Side-chain requirements for a minibinder to the DsbD N-terminal domain

This site asks a small helical protein to cover exposed hydrophobic side chains while satisfying the charged groups, amides and backbone that lie among them. The target is the N-terminal domain of the thiol:disulfide interchange protein DsbD from a Bacteroidota bacterium. All structures are computed, and each effect on binding is a judgment from a prediction of the interface, not a measurement.

Target sequence: MNCCSLFLFVVLSLFGDQQKQFVSFNDTEVRISEEKEILIITLPFTIDEGYHIQAESETLNNLIATEISFEKNGSFDILYYKFSLTNYETVVLNEFSHRVLSDKVEVTLALKFKENKSKKGLGLNGELYYQACDDQRCFFPRSLAFNVAL

Starting binder, 71 residues: MTAEEKKAFVIKRAKELFPDELEKQQFVKEALELVNDKKLQKIYMNFFFAGGPDQDPKDMEQFINRVLASN

Structure prediction before any mutation:
């Protein structure tokens, strides 16, 4: 194999900017309600058929538990969040048993606006960090960005 | 070892490895026996489960960076 063939392989891999996602954020199914000056927001995700993501990490497992994070904003605080709809399964991979999530996942959070702050044009930006597997192999972790208009 | 040196070492090693199952098994054995650092062990073991050098190099780099930056 000559140097030109090796160089072509390296160059092609550098141009692959977009990561394949195994999870979708269902932005049209976001639900927002208000209870005593607090917004309750439900964030729906769908895991692609044939894949699952990790519900928990294990010390010897090396698989990354599904995590959600939110961008800090001076106009509001995130009071708490939880995974509020989960379809847990137990799987065995290379003799290790652990819990996974499949199909639908919802995250519910409570958000409170800071006093005397404009609510116009505000968005909640976040990231779902996850590691998908199918029945044969796992993929390196993915970051799925999402945005919610408040 | 600095975070950048760890990253370079793992990326180089991953690119040198794995045409077959025997080489994957040697990689896992090497990671478990030779690396007394939980972050490096996590990186090596994830290479094994995630198919190692056959994965997108950008995914590998992002994972390595995140592990090395974590507490």
């Amino acid at each position: 194999m000559n140097c030109c063939s090796l160089f072509l392989f390296v160059v092609l891999s550098l141009f692959g900017d977009q990561q394949k996602q195994f999870v979708s954020f269902n932005d049209t199914e976001v639900r927002i309600s208000e209870e005593k000056e607090i917004l309750i927001i439900t964030l729906p995700f769908t895991i692609d058929e044939g894949y699952h993501i990790q519900a928990e990490s294990e010390t010897l497992n090396n698989l990354i538990a599904t995590e959600i994070s939110f961008e800090k904003n001076g106009s509001f605080d995130i009071l708490y969040y939880k995974f509020s709809l989960t379809n847990y399964e137990t799987v065995v991979l290379n003799e290790f048993s652990h819990r996974v999530l499949s199909d639908k996942v919802e995250v519910t959070l409570a958000l409170k606006f800071k006093e005397n702050k404009s609510k116009k044009g505000l968005g909640l930006n976040g990231e779902l960090y996850y590691q998908a597997c199918d029945d044969q192999r796992c993929f390196f972790p993915r970051s799925l960005a999402f945005n919610v208009a408040l | 070892m600095t975070a950048e040196e760890k990253k370079a070492f793992v990326i180089k090693r991953a690119k040198e490895l794995f045409p077959d199952e025997l080489e994957k098994q040697q990689f896992v054995k090497e990671a478990l026996e030779l690396v007394n650092d939980k972050k490096l062990q996590k990186i090596y073991m994830n290479f094994f489960f995630a198919g190692g050098p056959d994965q997108d190099p950008k995914d590998m780099e992002q994972f390595i960076n995140r592990v090395l930056a974590s507490n």

The starting binder uses helix 3, helix 4 and the loop between them. Its F47, M60 and F63 gather around target F140, while its F49 lies against target L63, L93 and F96. Binder N46 hydrogen-bonds to target N62 and Q131, and binder D59 and R66 form salt bridges. Each candidate mutates the binder and is compared with the parent, the best design so far.

What F47S does, in the prediction, is sharply reduce binding. In the parent, F47 of helix 3 rests on target F140, whereas the candidate cannot be placed reliably. A small, polar serine probably leaves that ring poorly covered. F47 stays.

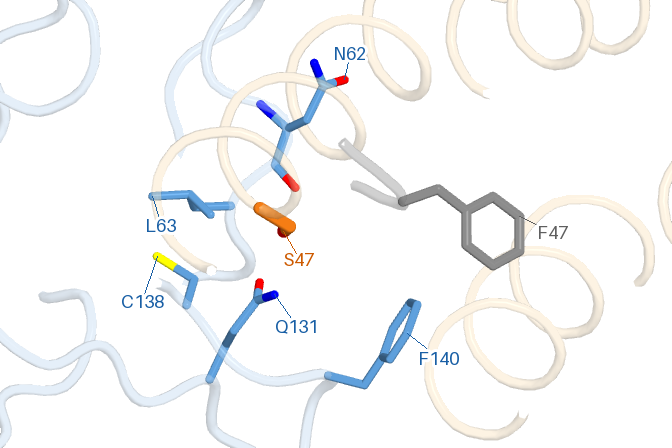
F47S laid onto the parent's pose near target N62, C138 and F140, with the old side chain gray, the new one orange and target residues blue. In every panel, a dashed line is a polar contact in that particular model; only those that persist from model to model count as bonds in the text.

In silico, D59M should lower affinity. D59 of helix 4 hydrogen-bonds to target Q19, lies against F140 and forms a salt bridge with R142. Methionine has no charge to offer the arginine and is a poor hydrogen-bond partner, which may explain why its binding mode is uncertain. The mutation is dropped.

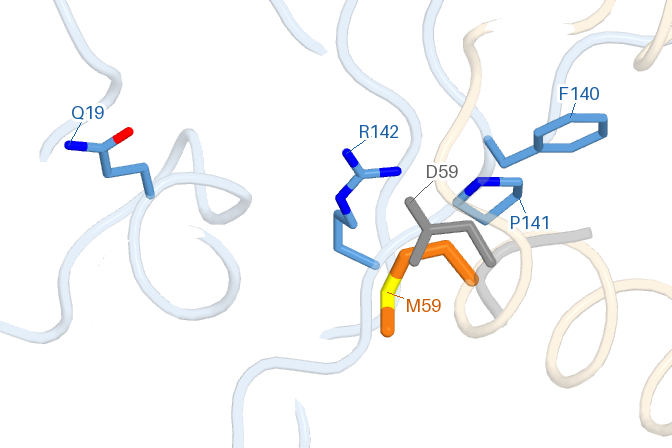
D59M with target Q19, F140, P141 and R142.

P57K seems, by computation, to diminish affinity greatly. P57 makes no consistent target contact, so contacts do not explain why the candidate lacks a dependable pose. Proline may help shape the start of helix 4, and it is retained.

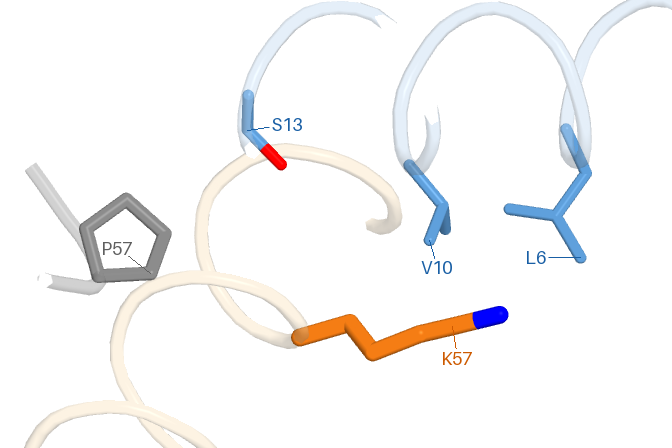
P57K laid onto the parent's pose, with target L6, V10 and S13.

The model says F48L strengthens the interface. F48 of helix 3 only grazes target N94, and leucine has no lasting contact of its own. Elsewhere, binder M1 now meets target F96 and binder F9 meets target N94, so the benefit may be indirect. This candidate becomes the parent.

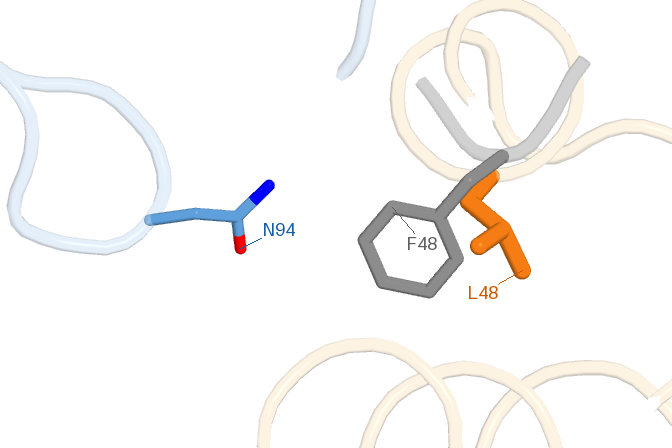
F48L beside target N94.

The predicted effect of D59E is to reduce binding. Glutamate keeps the salt bridge to target R142 but loses the contact with F140, and it touches Q19 without the hydrogen bond. The binder shifts, bringing its F49 against target L60 and its A50 backbone into a hydrogen bond with target R137. Charge alone appears insufficient, with the shorter aspartate better matched to the spacing. D59 stays.

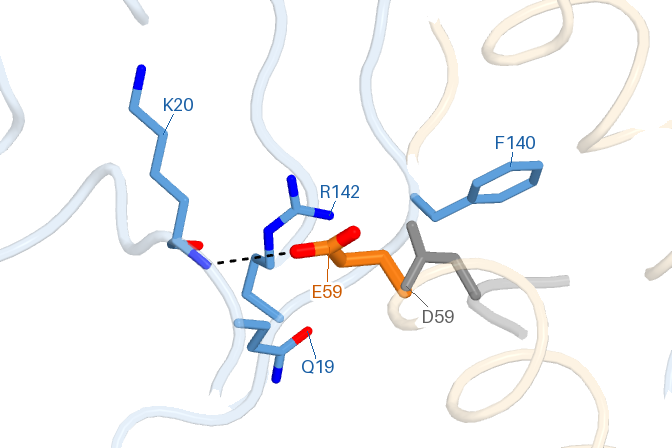
D59E with target Q19, K20, F140 and R142.

Together, F47Y, P57V and D59E should lower computed affinity severely. They add a hydroxyl to a ring lying on target F140, replace a proline that just brushes target F9, and lengthen the acid paired with target R142. No credible pose results. D59E is unfavorable alone, but the loss cannot be apportioned, and none of these mutations is kept.

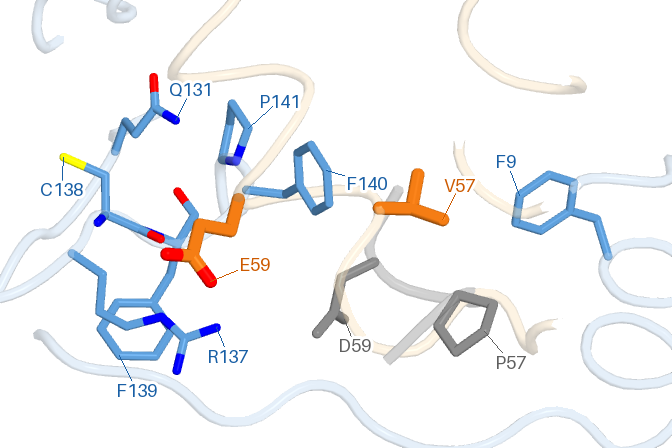
D59E and P57V laid onto the parent's pose, with target residues including F9, R137 and F140.

M45K seems to enhance predicted affinity. M45 of helix 3 lies against target N62, while lysine only skims N61 and N62. The pose moves, and the contacts gained by binder M1 and F9 disappear. Lysine may suit this polar edge better, although the contacts do not account for the gain. The mutation is carried forward.

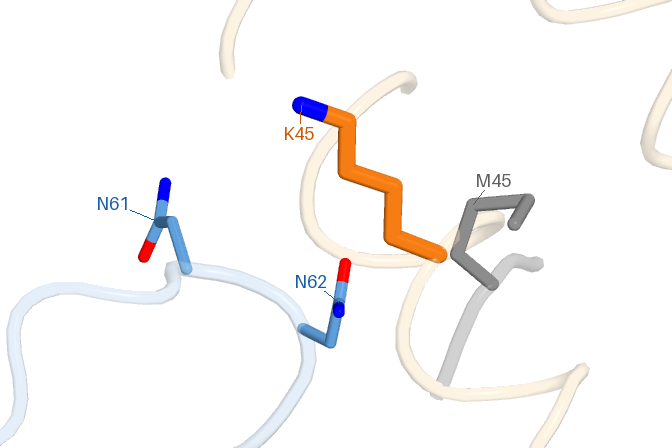
M45K beside target N61 and N62.

The model says Q62R leaves the interface about as strong as before. Q62 of helix 4 hydrogen-bonds to target Q19. Arginine instead lies along Q19 and bonds to the backbone of target D17, apparently an even exchange. The parent is unchanged.

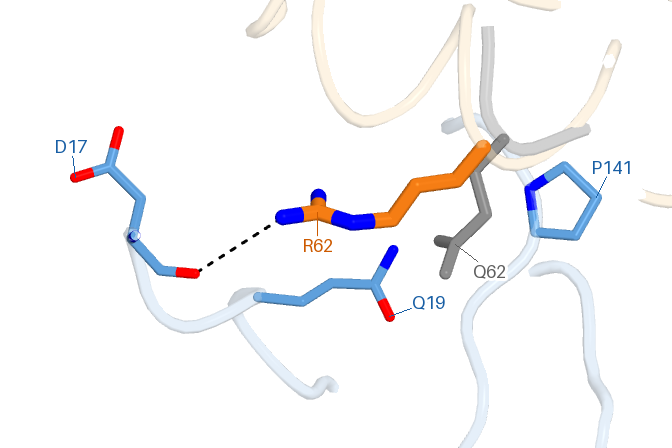
Q62R with target D17, Q19 and P141.

What the reversion L48F does is leave predicted binding roughly as it was. In the current parent, the L48 backbone hydrogen-bonds to target N94, whereas phenylalanine sits against N94 and F96. The earlier advantage of leucine thus appears to depend on the surrounding sequence or pose. L48 remains in the parent.

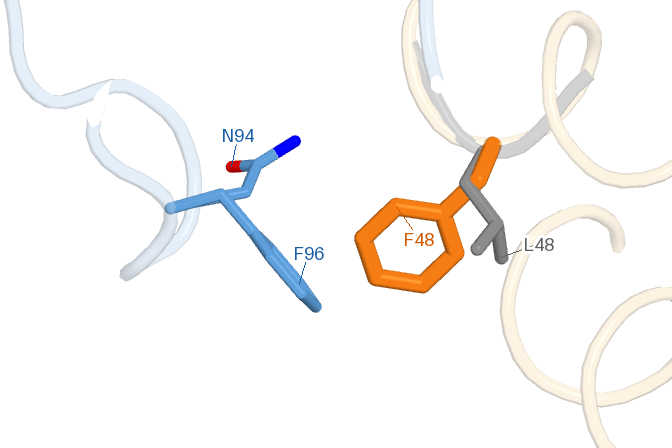
L48F with target N94 and F96.

In silico, F63I should lower affinity substantially. F63 of helix 4 spans target I64, F140 and P141, and the isoleucine candidate has no well-defined placement. Isoleucine is hydrophobic but shorter and branched near the backbone, so it probably cannot cover this patch as a flat ring does. F63 stays.

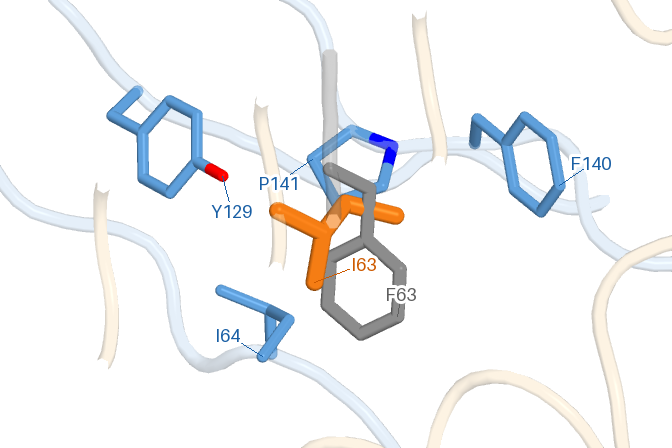
F63I with target I64, Y129, F140 and P141.

M60Y seems to diminish modelled affinity steeply. M60 of helix 4 contacts target F140, but with tyrosine the complex cannot be predicted with confidence. A flexible methionine may fit among the neighboring rings where a bulky, rigid one cannot. The mutation is discarded.

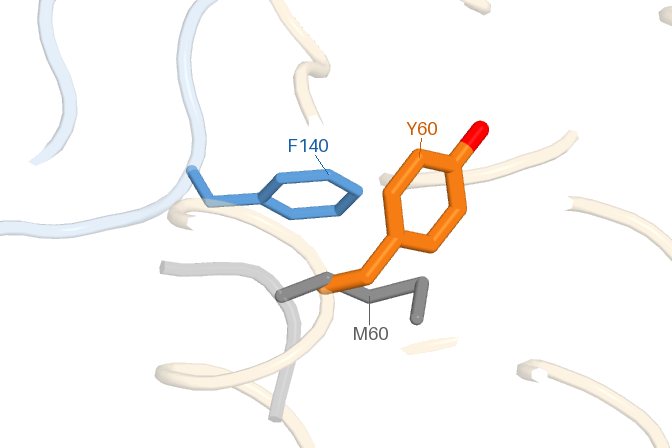
M60Y laid onto the parent's pose beside target F140.

The model says R66E greatly weakens the interface. R66 of helix 4 forms a salt bridge with target E127 and lies across Y129, while the candidate finds no reliable pose. Reversing the charge likely replaces attraction with repulsion and gives up the arginine's reach over the ring. R66 is retained.

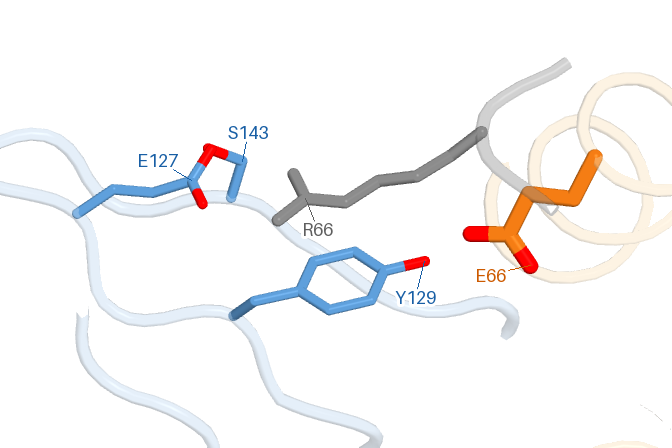
R66E laid onto the parent's pose, with target E127, Y129 and S143.

The computed effect of Q62L is a large reduction in binding. The parent's Q62 hydrogen-bonds to target Q19, which a leucine side chain cannot do, and the pose becomes uncertain. Since arginine is tolerated, the position seems to need a polar side chain more than glutamine specifically. Leucine is not adopted.

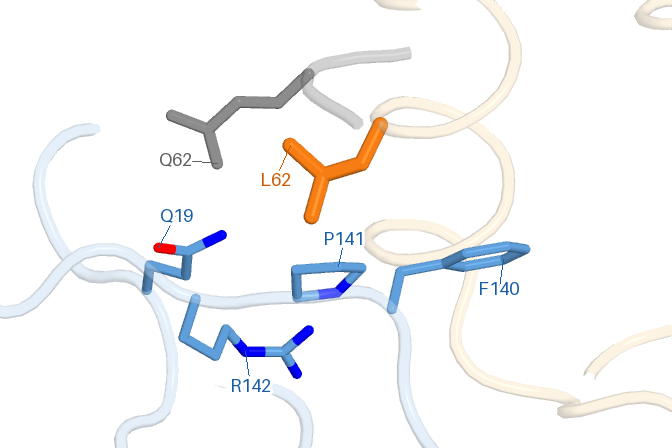
Q62L laid onto the parent's pose, with target Q19, F140, P141 and R142.

In silico, G51A should not appreciably alter affinity. G51, in the loop after helix 3, lightly touches target C138 and F140, and alanine keeps only the touch on F140. Binder D59 gains packing against target Q19, while binder A50 loses its contact with target C138 and binder Q55 loses its hydrogen bond to that residue's backbone. The methyl group seems to fit without net benefit, and G51 stays.

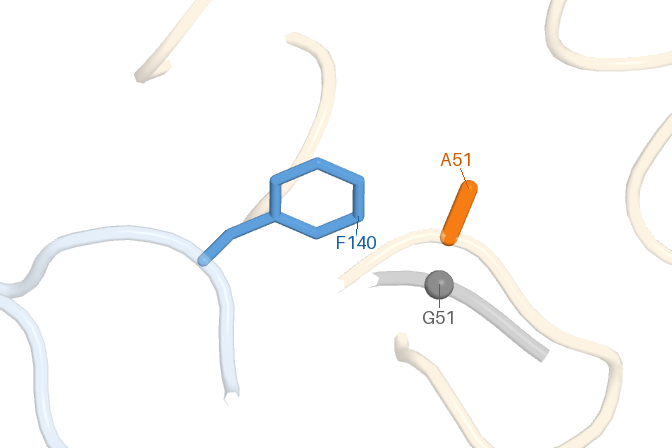
G51A beside target F140.

The combination of F49L, M60Y and R66L seems to diminish predicted affinity drastically. In the parent, F49 of helix 3 nestles among target N62, L63, L93, N94, F96, H98 and C138, and pairs its backbone with that of C138. The candidate shrinks this side chain, puts tyrosine by target F140 and removes the charge facing target E127, leaving no trustworthy pose. M60Y alone could explain the loss, so the cost of either leucine is unresolved. All are dropped.

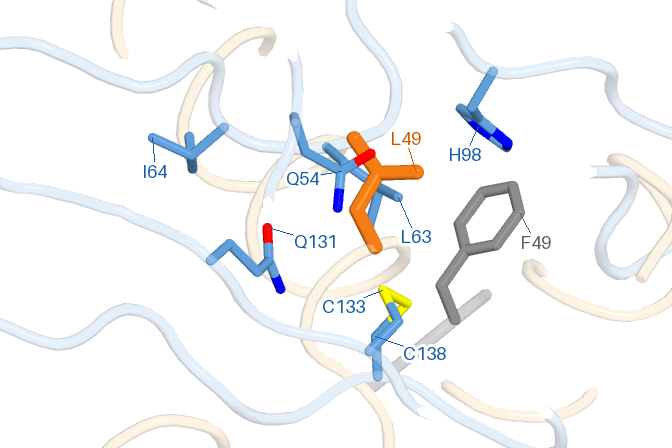
F49L laid onto the parent's pose, with target residues including L63, I64, H98 and C138.

The model says K42L strengthens the interface. K42 of helix 3 makes only glancing contact with target N61 and I64, whereas leucine settles against N62 and I64, plausibly a better match for the nonpolar isoleucine. Binder L17 also reaches target F140, and the binder's G51 backbone gains hydrogen bonds to target R137 and the C138 backbone. Binder F49 and A50 give up packing with target N62 and C138, respectively. This candidate becomes the parent.

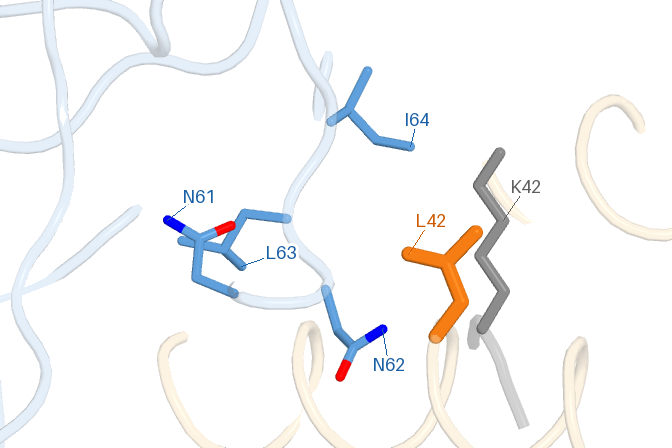
K42L with target N61, N62, L63 and I64.

What N36D, L48F and Q62R do together is boost predicted binding. Binder loop position 36 has no persistent target contact before or after. F48 reaches target F96, where L48 now has no steady partner, and R62 trades a hydrogen bond to target S143 for light contact with Y129 and S143. The binder's D54 backbone and D56 gain hydrogen bonds to target R142 and Q19, respectively, and its F49 exchanges target N94 for N61. L48F and Q62R are each about neutral on an earlier parent, and N36D is never tested alone, so no single mutation can be credited. All are kept.

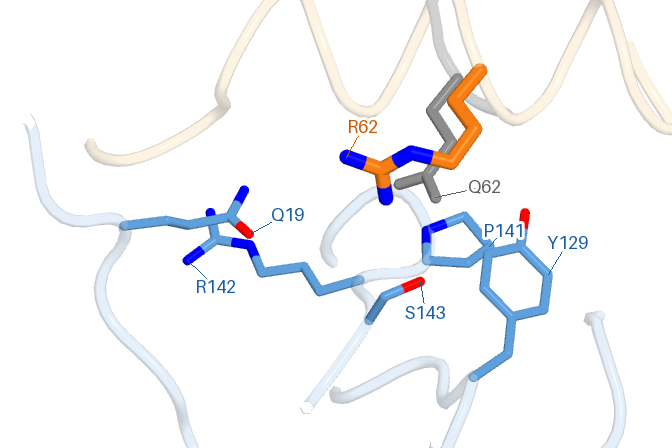
Q62R with target Q19, Y129, P141, R142 and S143.

This candidate is the best overall. It carries N36D, K42L, M45K and Q62R, with position 48 back at phenylalanine. Its interface is confidently modelled, and its predicted binding is far better than that of the starting design.

Final binder: MTAEEKKAFVIKRAKELFPDELEKQQFVKEALELVDDKKLQLIYKNFFFAGGPDQDPKDMERFINRVLASN

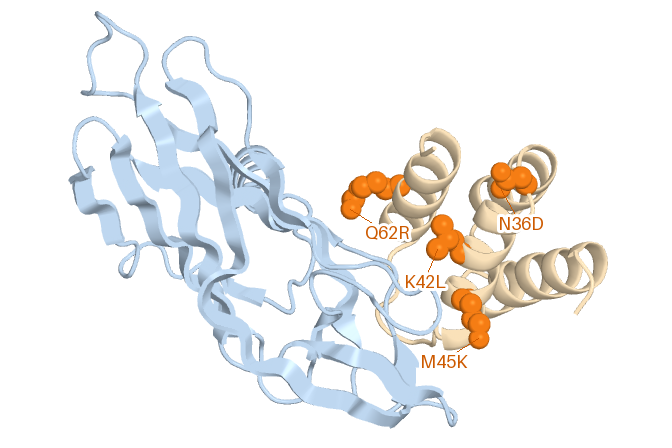
The final complex, with the target pale blue, the binder pale orange and side chains that differ from the start as orange spheres.

The predictions favor a closely fitted hydrophobic enclosure for target F140, with phenylalanine at binder positions 47 and 63 and methionine at 60, joined in the final model by binder L17 and F18. Leucine is preferred to lysine at binder position 42, near target N62 and I64. Binder F49 occupies the patch around target L63, L93, F96 and H98, and binder N46 and the loop after helix 3 hydrogen-bond to target N62, Q131, R137 and C138. Neither F49 nor N46 is varied alone, so their importance is inferred from contacts.

Around this core, the predictions favor a short acid at binder position 59 for target R142 and Q19, and arginine at 66, which lies on target Y129 and pairs with E127 in earlier models and E67 in the final one. They also favor glutamine or arginine at binder position 62, lysine over methionine at 45 and proline at 57, while 48 and 51 allow some variation. They argue against shrinking the phenylalanines around target F140, placing tyrosine at binder position 60, lengthening or neutralizing the acid at 59, making 62 nonpolar and reversing the charge at 66.